# Fitting a nanobody to SecB

A glutamine on a helix of SecB, a protein-export chaperone from Bacteroidota, meets this nanobody with both kinds of chemistry, resting against a greasy valine while hydrogen-bonding to a threonine. The rest of the site spans helices, loops and a short strand. All structures and binding effects here come from computation, with no laboratory measurement behind them.

SecB sequence: MTQNVGKQENLRFDGVKFYAVHFDILGEPAENTDINLDVTPKVFYHSETKFDIVYDVELTASDVFKINIRSVGYFELSQEILKNINIKKQLINTNAPAIAFPYIRSFISAFTANLGTIPSLTIPTHFFKGELEEFND

Starting nanobody: EVQLQASGGGLVQPGGSLRLSCAASGIIFNLAFMSWYRQAPGKQREVVATILNGGGTFYQDSVEGRFTISRDMAKNTVYLQMNSLKPEDTAVYFCNALVLGGGATFYWGQGTQVTVSS

Structure prediction before any mutation:
Amino acid sequence: MTQNVGKQENLRFDGVKFYAVHFDILGEPAENTDINLDVTPKVFYHSETKFDIVYDVELTASDVFKINIRSVGYFELSQEILKNINIKKQLINTNAPAIAFPYIRSFISAFTANLGTIPSLTIPTHFFKGELEEFND
Amino acid sequence: EVQLQASGGGLVQPGGSLRLSCAASGIIFNLAFMSWYRQAPGKQREVVATILNGGGTFYQDSVEGRFTISRDMAKNTVYLQMNSLKPEDTAVYFCNALVLGGGATFYWGQGTQVTVSS
Repeated sequence: MTQNVGKQENLRFDGVKFYAVHFDILGEPAENTDINLDVTPKVFYHSETKFDIVYDVELTASDVFKINIRSVGYFELSQEILKNINIKKQLINTNAPAIAFPYIRSFISAFTANLGTIPSLTIPTHFFKGELEEFND
Repeated sequence: EVQLQASGGGLVQPGGSLRLSCAASGIIFNLAFMSWYRQAPGKQREVVATILNGGGTFYQDSVEGRFTISRDMAKNTVYLQMNSLKPEDTAVYFCNALVLGGGATFYWGQGTQVTVSS
């Protein structure tokens, strides 16, 4: 990593794809139905430079509905970034998940708004800290 | 053209405070992640704090609770308020922008020296 000022391309983002979307109606809404959300990102490595950010989102209301979504963001590091482990860790564990997350949030809002059977849901902004778990599915 | 100018470093006693500033040009903060990095002698440059384009913040464990990253949209300036400074915070501090759009592009500013010594 050079110490000179200026432009340096370190991370390519190749978009987000939604691979699996499942929606089940389980029953009628009740007062005080709790909604639970799991939106923790994981990482899948193709090579030293090429990786995916995987969100397996589960959004549930006990006995009312269940939504499962698999979303994958595609990323590639430039070769020069491999020389600085701290910058590499920042890009993989923080920046890439943060680039991909708005796509998932927007998709869920639009998807639920068009179902007609449950209210539109917008998941809260979530910021992840530390190293991502590897995706092994 | 993107340019980042960092300032505000200096010599301070342990327990003291400093505020770093990074004046940016050529960047719209709604389209960038802004970060402060630091580099101590003999070590690799490491992230200290990040503020996302939406305003969310991240901190290295060793500075959380002591440092605050913020921005002034009108002045196009990012700040790092450093409180309760310790000798291990001694480093050159660098302002960084990750500009979104097409691909994510890094831009670096010049460093500003922070020295924490009695």

Numbering runs sequentially along each chain and follows no antibody scheme. Each trial makes one mutation in the nanobody, starting from the best design so far.

## 1. What does glutamate in place of Phe106 do?

Predicted binding hardly changes. In the CDR3 loop, Phe106 lies against SecB's Asn10 and Leu91 and forms a backbone hydrogen bond with its Gln8. Glutamate keeps that bond and trades the packing for a hydrogen bond to Asn10, while nanobody Arg45 loses its backbone bond to SecB's Asn84. These effects may roughly cancel, and the starting design stays.

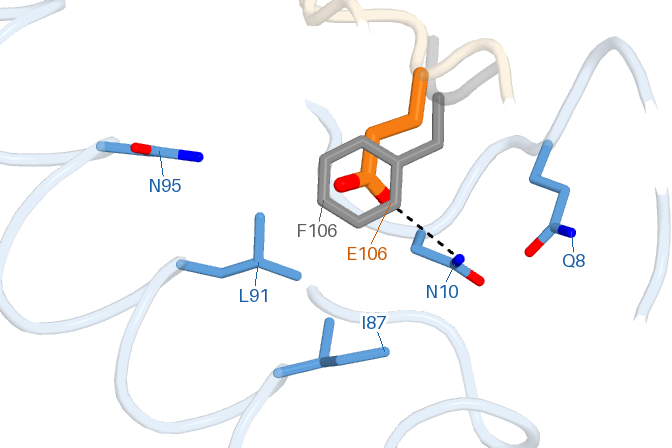
Glutamate (orange) in place of Phe106 (gray), with SecB's Gln8, Asn10 and Leu91 among the target residues in blue. Here and below, any dashes link polar atoms that lie close in one sampled model; the text goes by what most predictions agree on, which may be fewer bonds.

## 2. How does valine in place of Thr50 fare?

It brings a large predicted loss. Thr50, in CDR2, hydrogen-bonds to SecB's Gln90. Valine has a similar shape but no hydroxyl, so the missing bond is a likely cause, although the variant cannot be placed reliably on the target. Threonine stays.

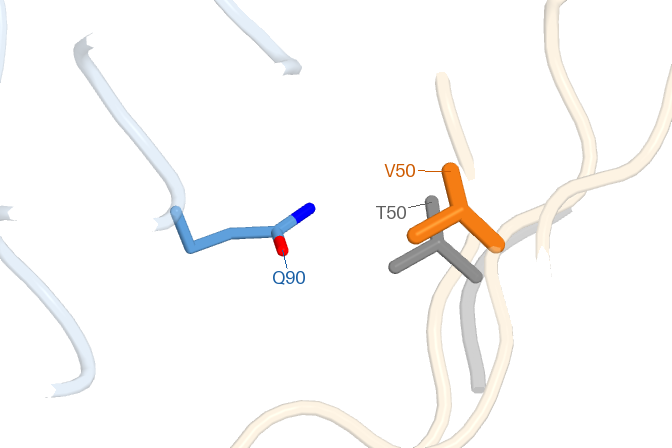
Valine in place of Thr50, beside SecB's Gln90.

## 3. What about valine in place of Leu98?

The result is a predicted loss, so leucine remains. Leu98, in CDR3, rests against SecB's Asn95. The variant's binding geometry is uncertain, but the shorter valine may fail to reach that helix.

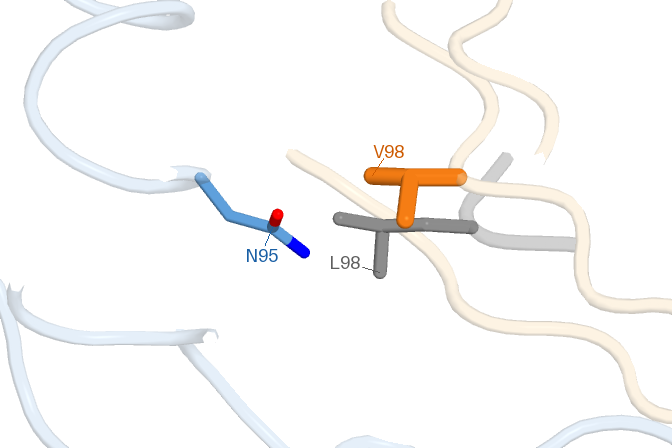
Valine in place of Leu98, with SecB's Asn95.

## 4. And methionine in place of Leu98?

This is a predicted gain, and Met98 joins the best design so far. It keeps leucine's contact with SecB's Asn95 and also touches Leu11 on the target's strand. Together with the valine result, this suggests that the position rewards a long, flexible, nonpolar side chain.

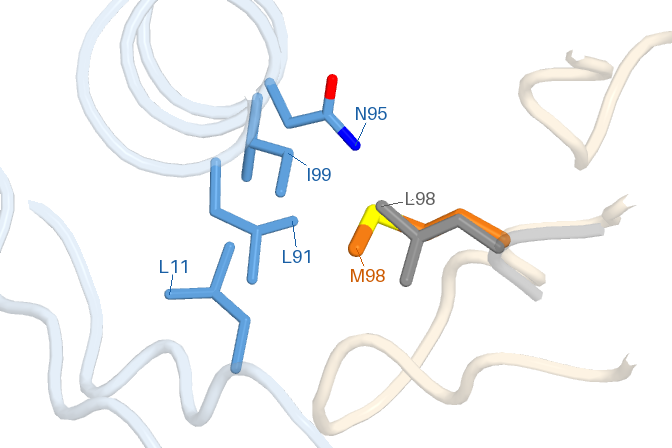
Methionine in place of Leu98, with SecB's Leu11, Leu91, Asn95 and Ile99.

## 5. What happens with tyrosine in place of Phe33?

A large predicted loss follows, and phenylalanine is kept. Phe33, in CDR1, sits on a helical patch formed by SecB's Asn95, Ala98 and Ile99. The tyrosine variant yields no trustworthy complex. Its added hydroxyl may crowd this largely nonpolar patch or be buried without a partner.

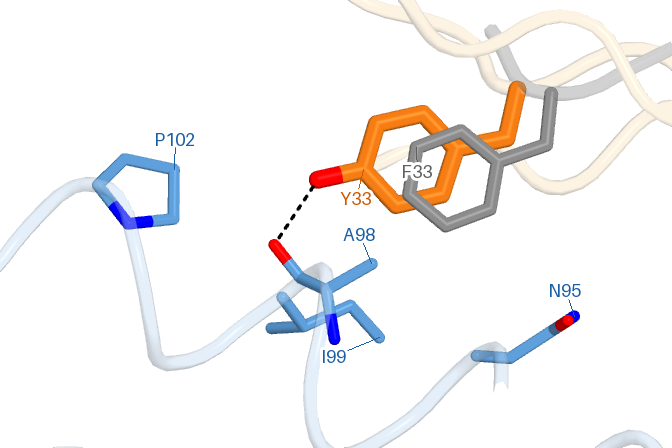
Tyrosine in place of Phe33, with SecB's Asn95, Ala98, Ile99 and Pro102.

## 6. What comes of aspartate in place of Tyr107?

The predicted loss is large, so tyrosine stays. Tyr107, in CDR3, leans on SecB's Lys7. A negative charge might seem a natural partner for lysine, but the variant settles into no convincing arrangement. Perhaps short aspartate cannot replace the broad surface that a ring offers to lysine's hydrocarbon stem.

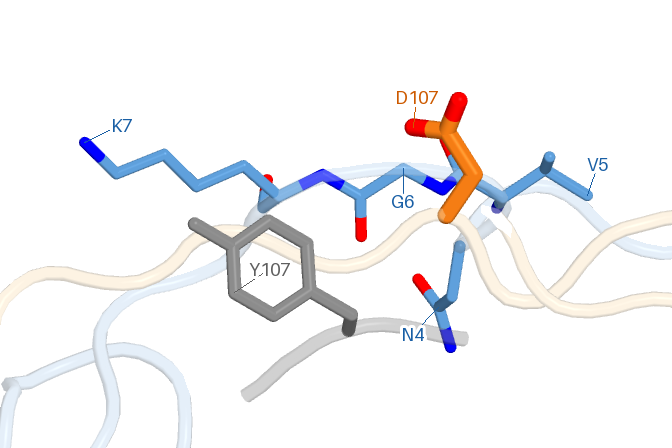
Aspartate in place of Tyr107, overlaid on the earlier design's pose, with SecB's Asn4 through Lys7.

## 7. How does valine in place of Phe106 turn out?

It causes a large predicted loss and is dropped. No dependable structure shows what becomes of phenylalanine's contacts with SecB's Gln8, Asn10 and Leu91. Valine is hydrophobic too, but it is short and branches near the backbone, so it probably lacks the reach.

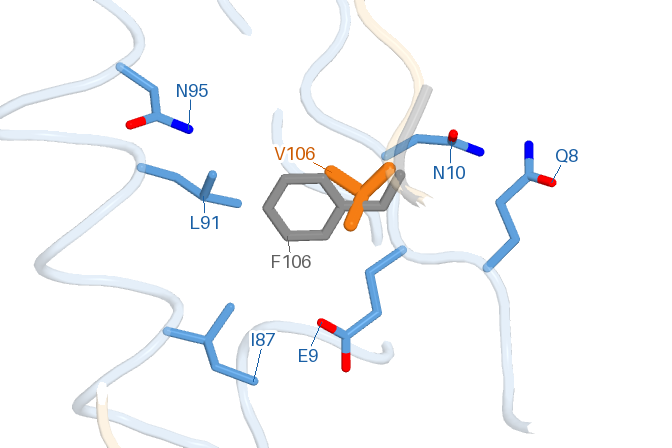
Valine in place of Phe106, with SecB's Gln8, Asn10, Ile87 and Leu91.

## 8. What does glutamine in place of Phe106 bring?

It gives a predicted loss and is not kept. Glutamine retains the backbone bond to SecB's Gln8, lies against that residue and hydrogen-bonds to Asn10, but gives up the ring's packing with Asn10 and Leu91. Nanobody Ala104 also loses its backbone bond to SecB's Leu11. That may explain why glutamine costs something where glutamate does not, though the two are tested in different designs.

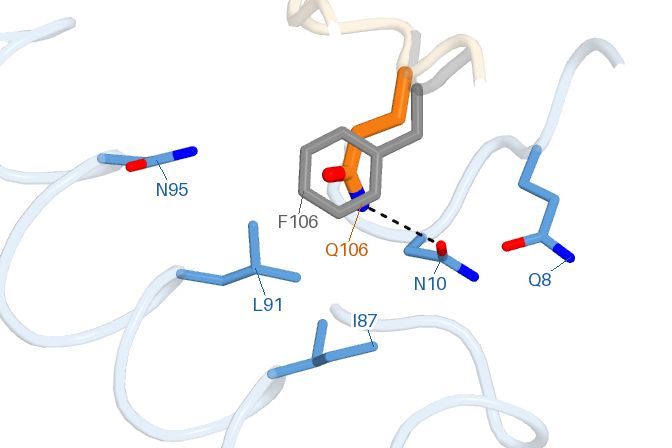
Glutamine in place of Phe106, with SecB's Gln8, Asn10 and Leu91.

## 9. What about valine in place of Phe33?

The answer is a large predicted loss, leaving Phe33 in place. The variant's position on SecB is unclear, but valine is probably too small to cover the target's Asn95, Ala98 and Ile99 as the ring does.

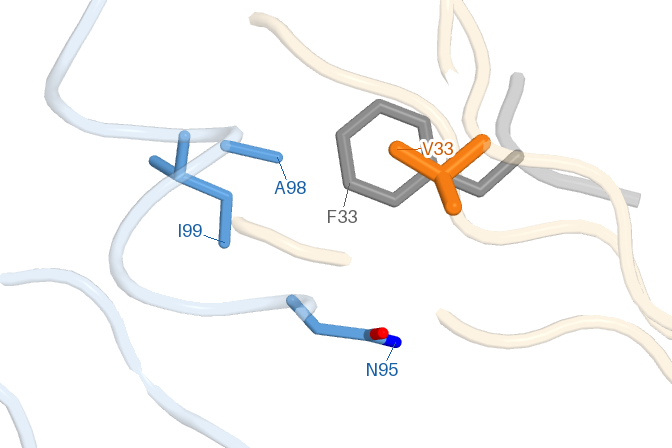
Valine in place of Phe33, with SecB's Asn95, Ala98 and Ile99.

## 10. How does methionine in place of Phe33 compare?

It comes out as a predicted loss and is set aside. Methionine still touches SecB's Asn95, Ala98 and Ile99, and nanobody Gln110 picks up a contact with the target's Gln3. The contacts alone do not explain the loss, though a flat, rigid ring may fit more snugly than a flexible chain.

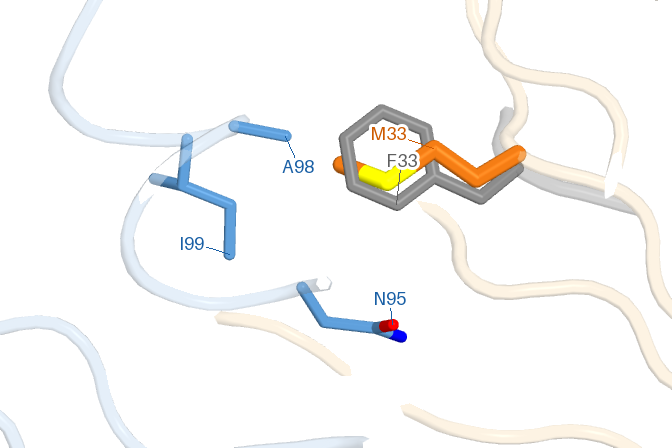
Methionine in place of Phe33, beside SecB's Asn95, Ala98 and Ile99.

## 11. And aspartate in place of Phe33?

Here the predicted loss is large, and phenylalanine again stays. There is no reliable complex to inspect. A small, charged side chain plausibly makes a poor substitute for the ring against SecB's Asn95, Ala98 and Ile99, since burying an unpaired charge is costly.

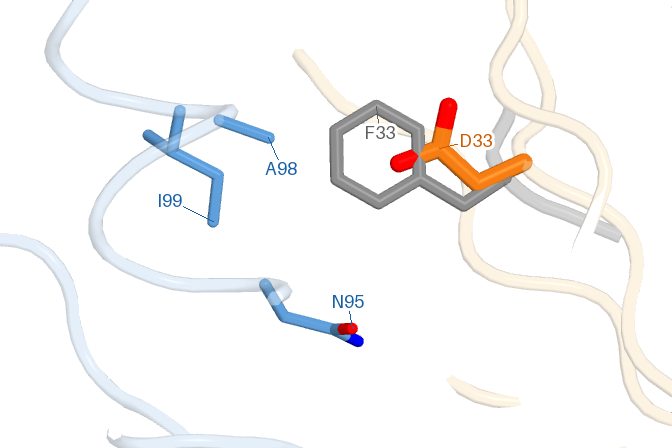
Aspartate in place of Phe33, overlaid on the earlier design's pose, with SecB's Asn95, Ala98 and Ile99.

## 12. What happens with methionine in place of Phe106?

A predicted gain makes this the best design so far. Like phenylalanine, methionine touches SecB's Asn10 and Leu91, and it adds Ile87, while its backbone hydrogen bond moves from the target's Gln8 to Asn10. The backbone of nanobody Arg45 recovers a bond to SecB's Asn86, seen in the starting design, and nanobody Thr105 and Tyr107 lose touch with the target's Lys7. Methionine seems to combine the reach that valine lacks with the nonpolar character that glutamate and glutamine lack.

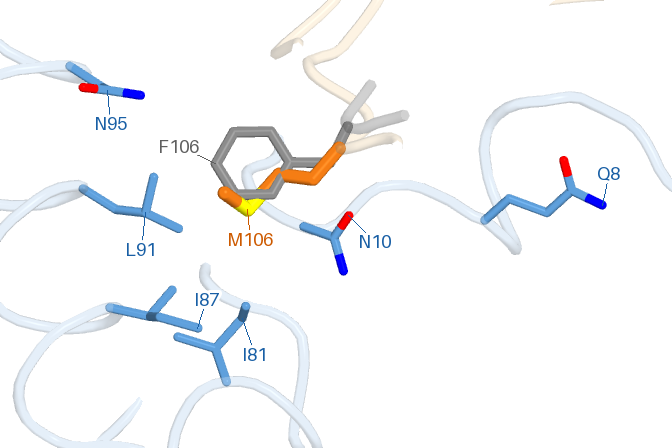
Methionine in place of Phe106, with SecB's Gln8, Asn10, Ile87 and Leu91.

## 13. What does threonine in place of Gly103 do?

It produces a predicted gain and is carried forward. Gly103, in CDR3, only grazes SecB's Glu9 and Leu11, whereas threonine settles against its Asn10. Nanobody Gly102 gains a backbone-to-backbone hydrogen bond with SecB's Phe13, and nanobody Trp108 gains a hydrogen bond to the target's Glu9. Threonine favors an extended backbone, so it may help align the loop with the target's strand.

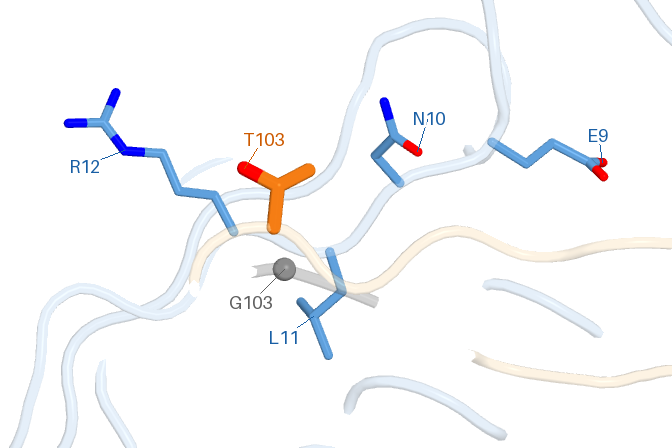
Threonine in place of Gly103, with SecB's Glu9 through Arg12.

## 14. How does arginine in place of Leu52 fare?

This mutation is a large predicted loss, so leucine stays in CDR2. Both side chains contact SecB's Ala98 and Phe127, but the neighbors shift. Nanobody Thr50 loses its hydrogen bond to the target's Gln90, and nanobody Phe58 parts from Phe127. A new bond from the backbone of nanobody Tyr59 to SecB's Lys129 apparently cannot compensate. The long, charged arginine probably disturbs this hydrophobic cluster.

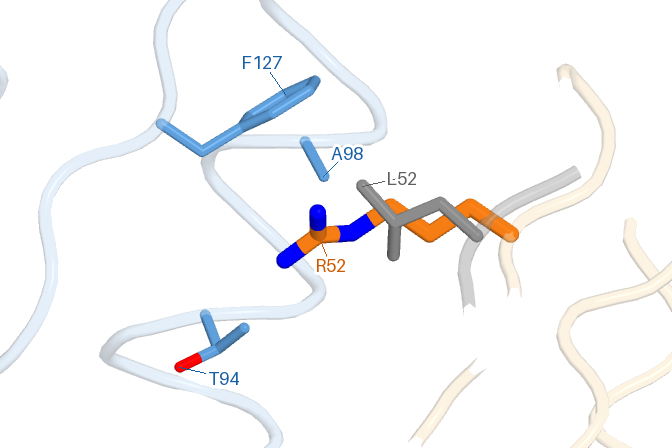
Arginine in place of Leu52, with SecB's Thr94, Ala98 and Phe127.

## 15. What comes of tyrosine in place of Ser35?

It leads to a large predicted loss, and serine is retained. Ser35, in CDR1, just brushes SecB's Gln90. The variant cannot be positioned with confidence, but a bulky ring here could wedge the two surfaces apart.

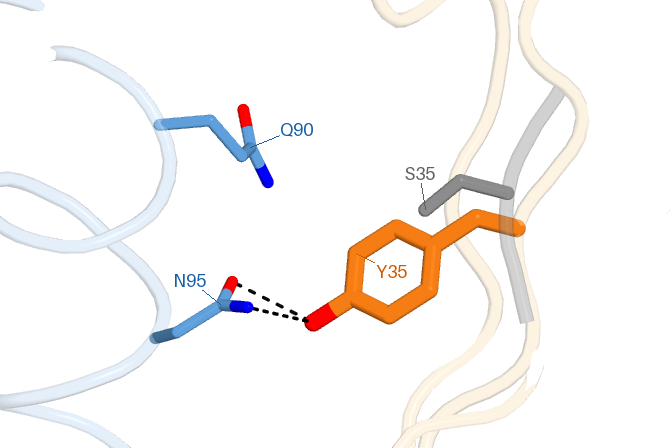
Tyrosine in place of Ser35, with SecB's Gln90 and Asn95.

## What SecB wants from a binder

The best design overall comes from trial 13 and carries Met98, Thr103 and Met106, all in CDR3. It shows a large predicted gain over the start, with a confidently modelled interface.

Final nanobody: EVQLQASGGGLVQPGGSLRLSCAASGIIFNLAFMSWYRQAPGKQREVVATILNGGGTFYQDSVEGRFTISRDMAKNTVYLQMNSLKPEDTAVYFCNAMVLGGTATMYWGQGTQVTVSS

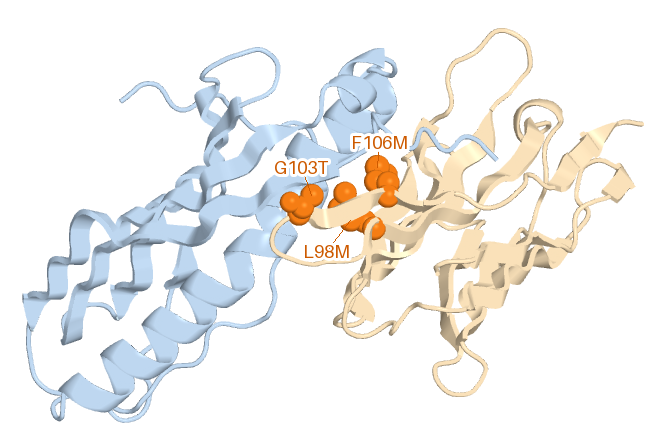
The final complex, with SecB in pale blue, the nanobody in pale orange and its Met98, Thr103 and Met106 side chains as orange spheres.

The predictions favor long, flexible, nonpolar side chains at nanobody positions 98 and 106. In the final model, Met98 reaches SecB's Leu11, Leu91 and Asn95, and Met106 lies against its Glu9, Ile87 and Leu91. They also favor threonine at 103, within a stretch where nanobody Gly102, Ala104 and Met106 pair backbone to backbone with the target's Phe13, Leu11 and Glu9.

Elsewhere, the predictions favor keeping the nanobody's Phe33 as a plain aromatic ring on the helical patch, Thr50 as a hydrogen-bond partner for SecB's Gln90, and Leu52 as a nonpolar neighbor of its Ala98 and Phe127. The framework adds polar contacts that these trials leave untested, including salt bridges from nanobody Asp61 and Glu64 to SecB's Lys129.

They argue against valine at nanobody positions 50, 98 or 106, glutamine at 106, arginine at 52, a bulky ring at 35, aspartate at 107 and every replacement tried for Phe33.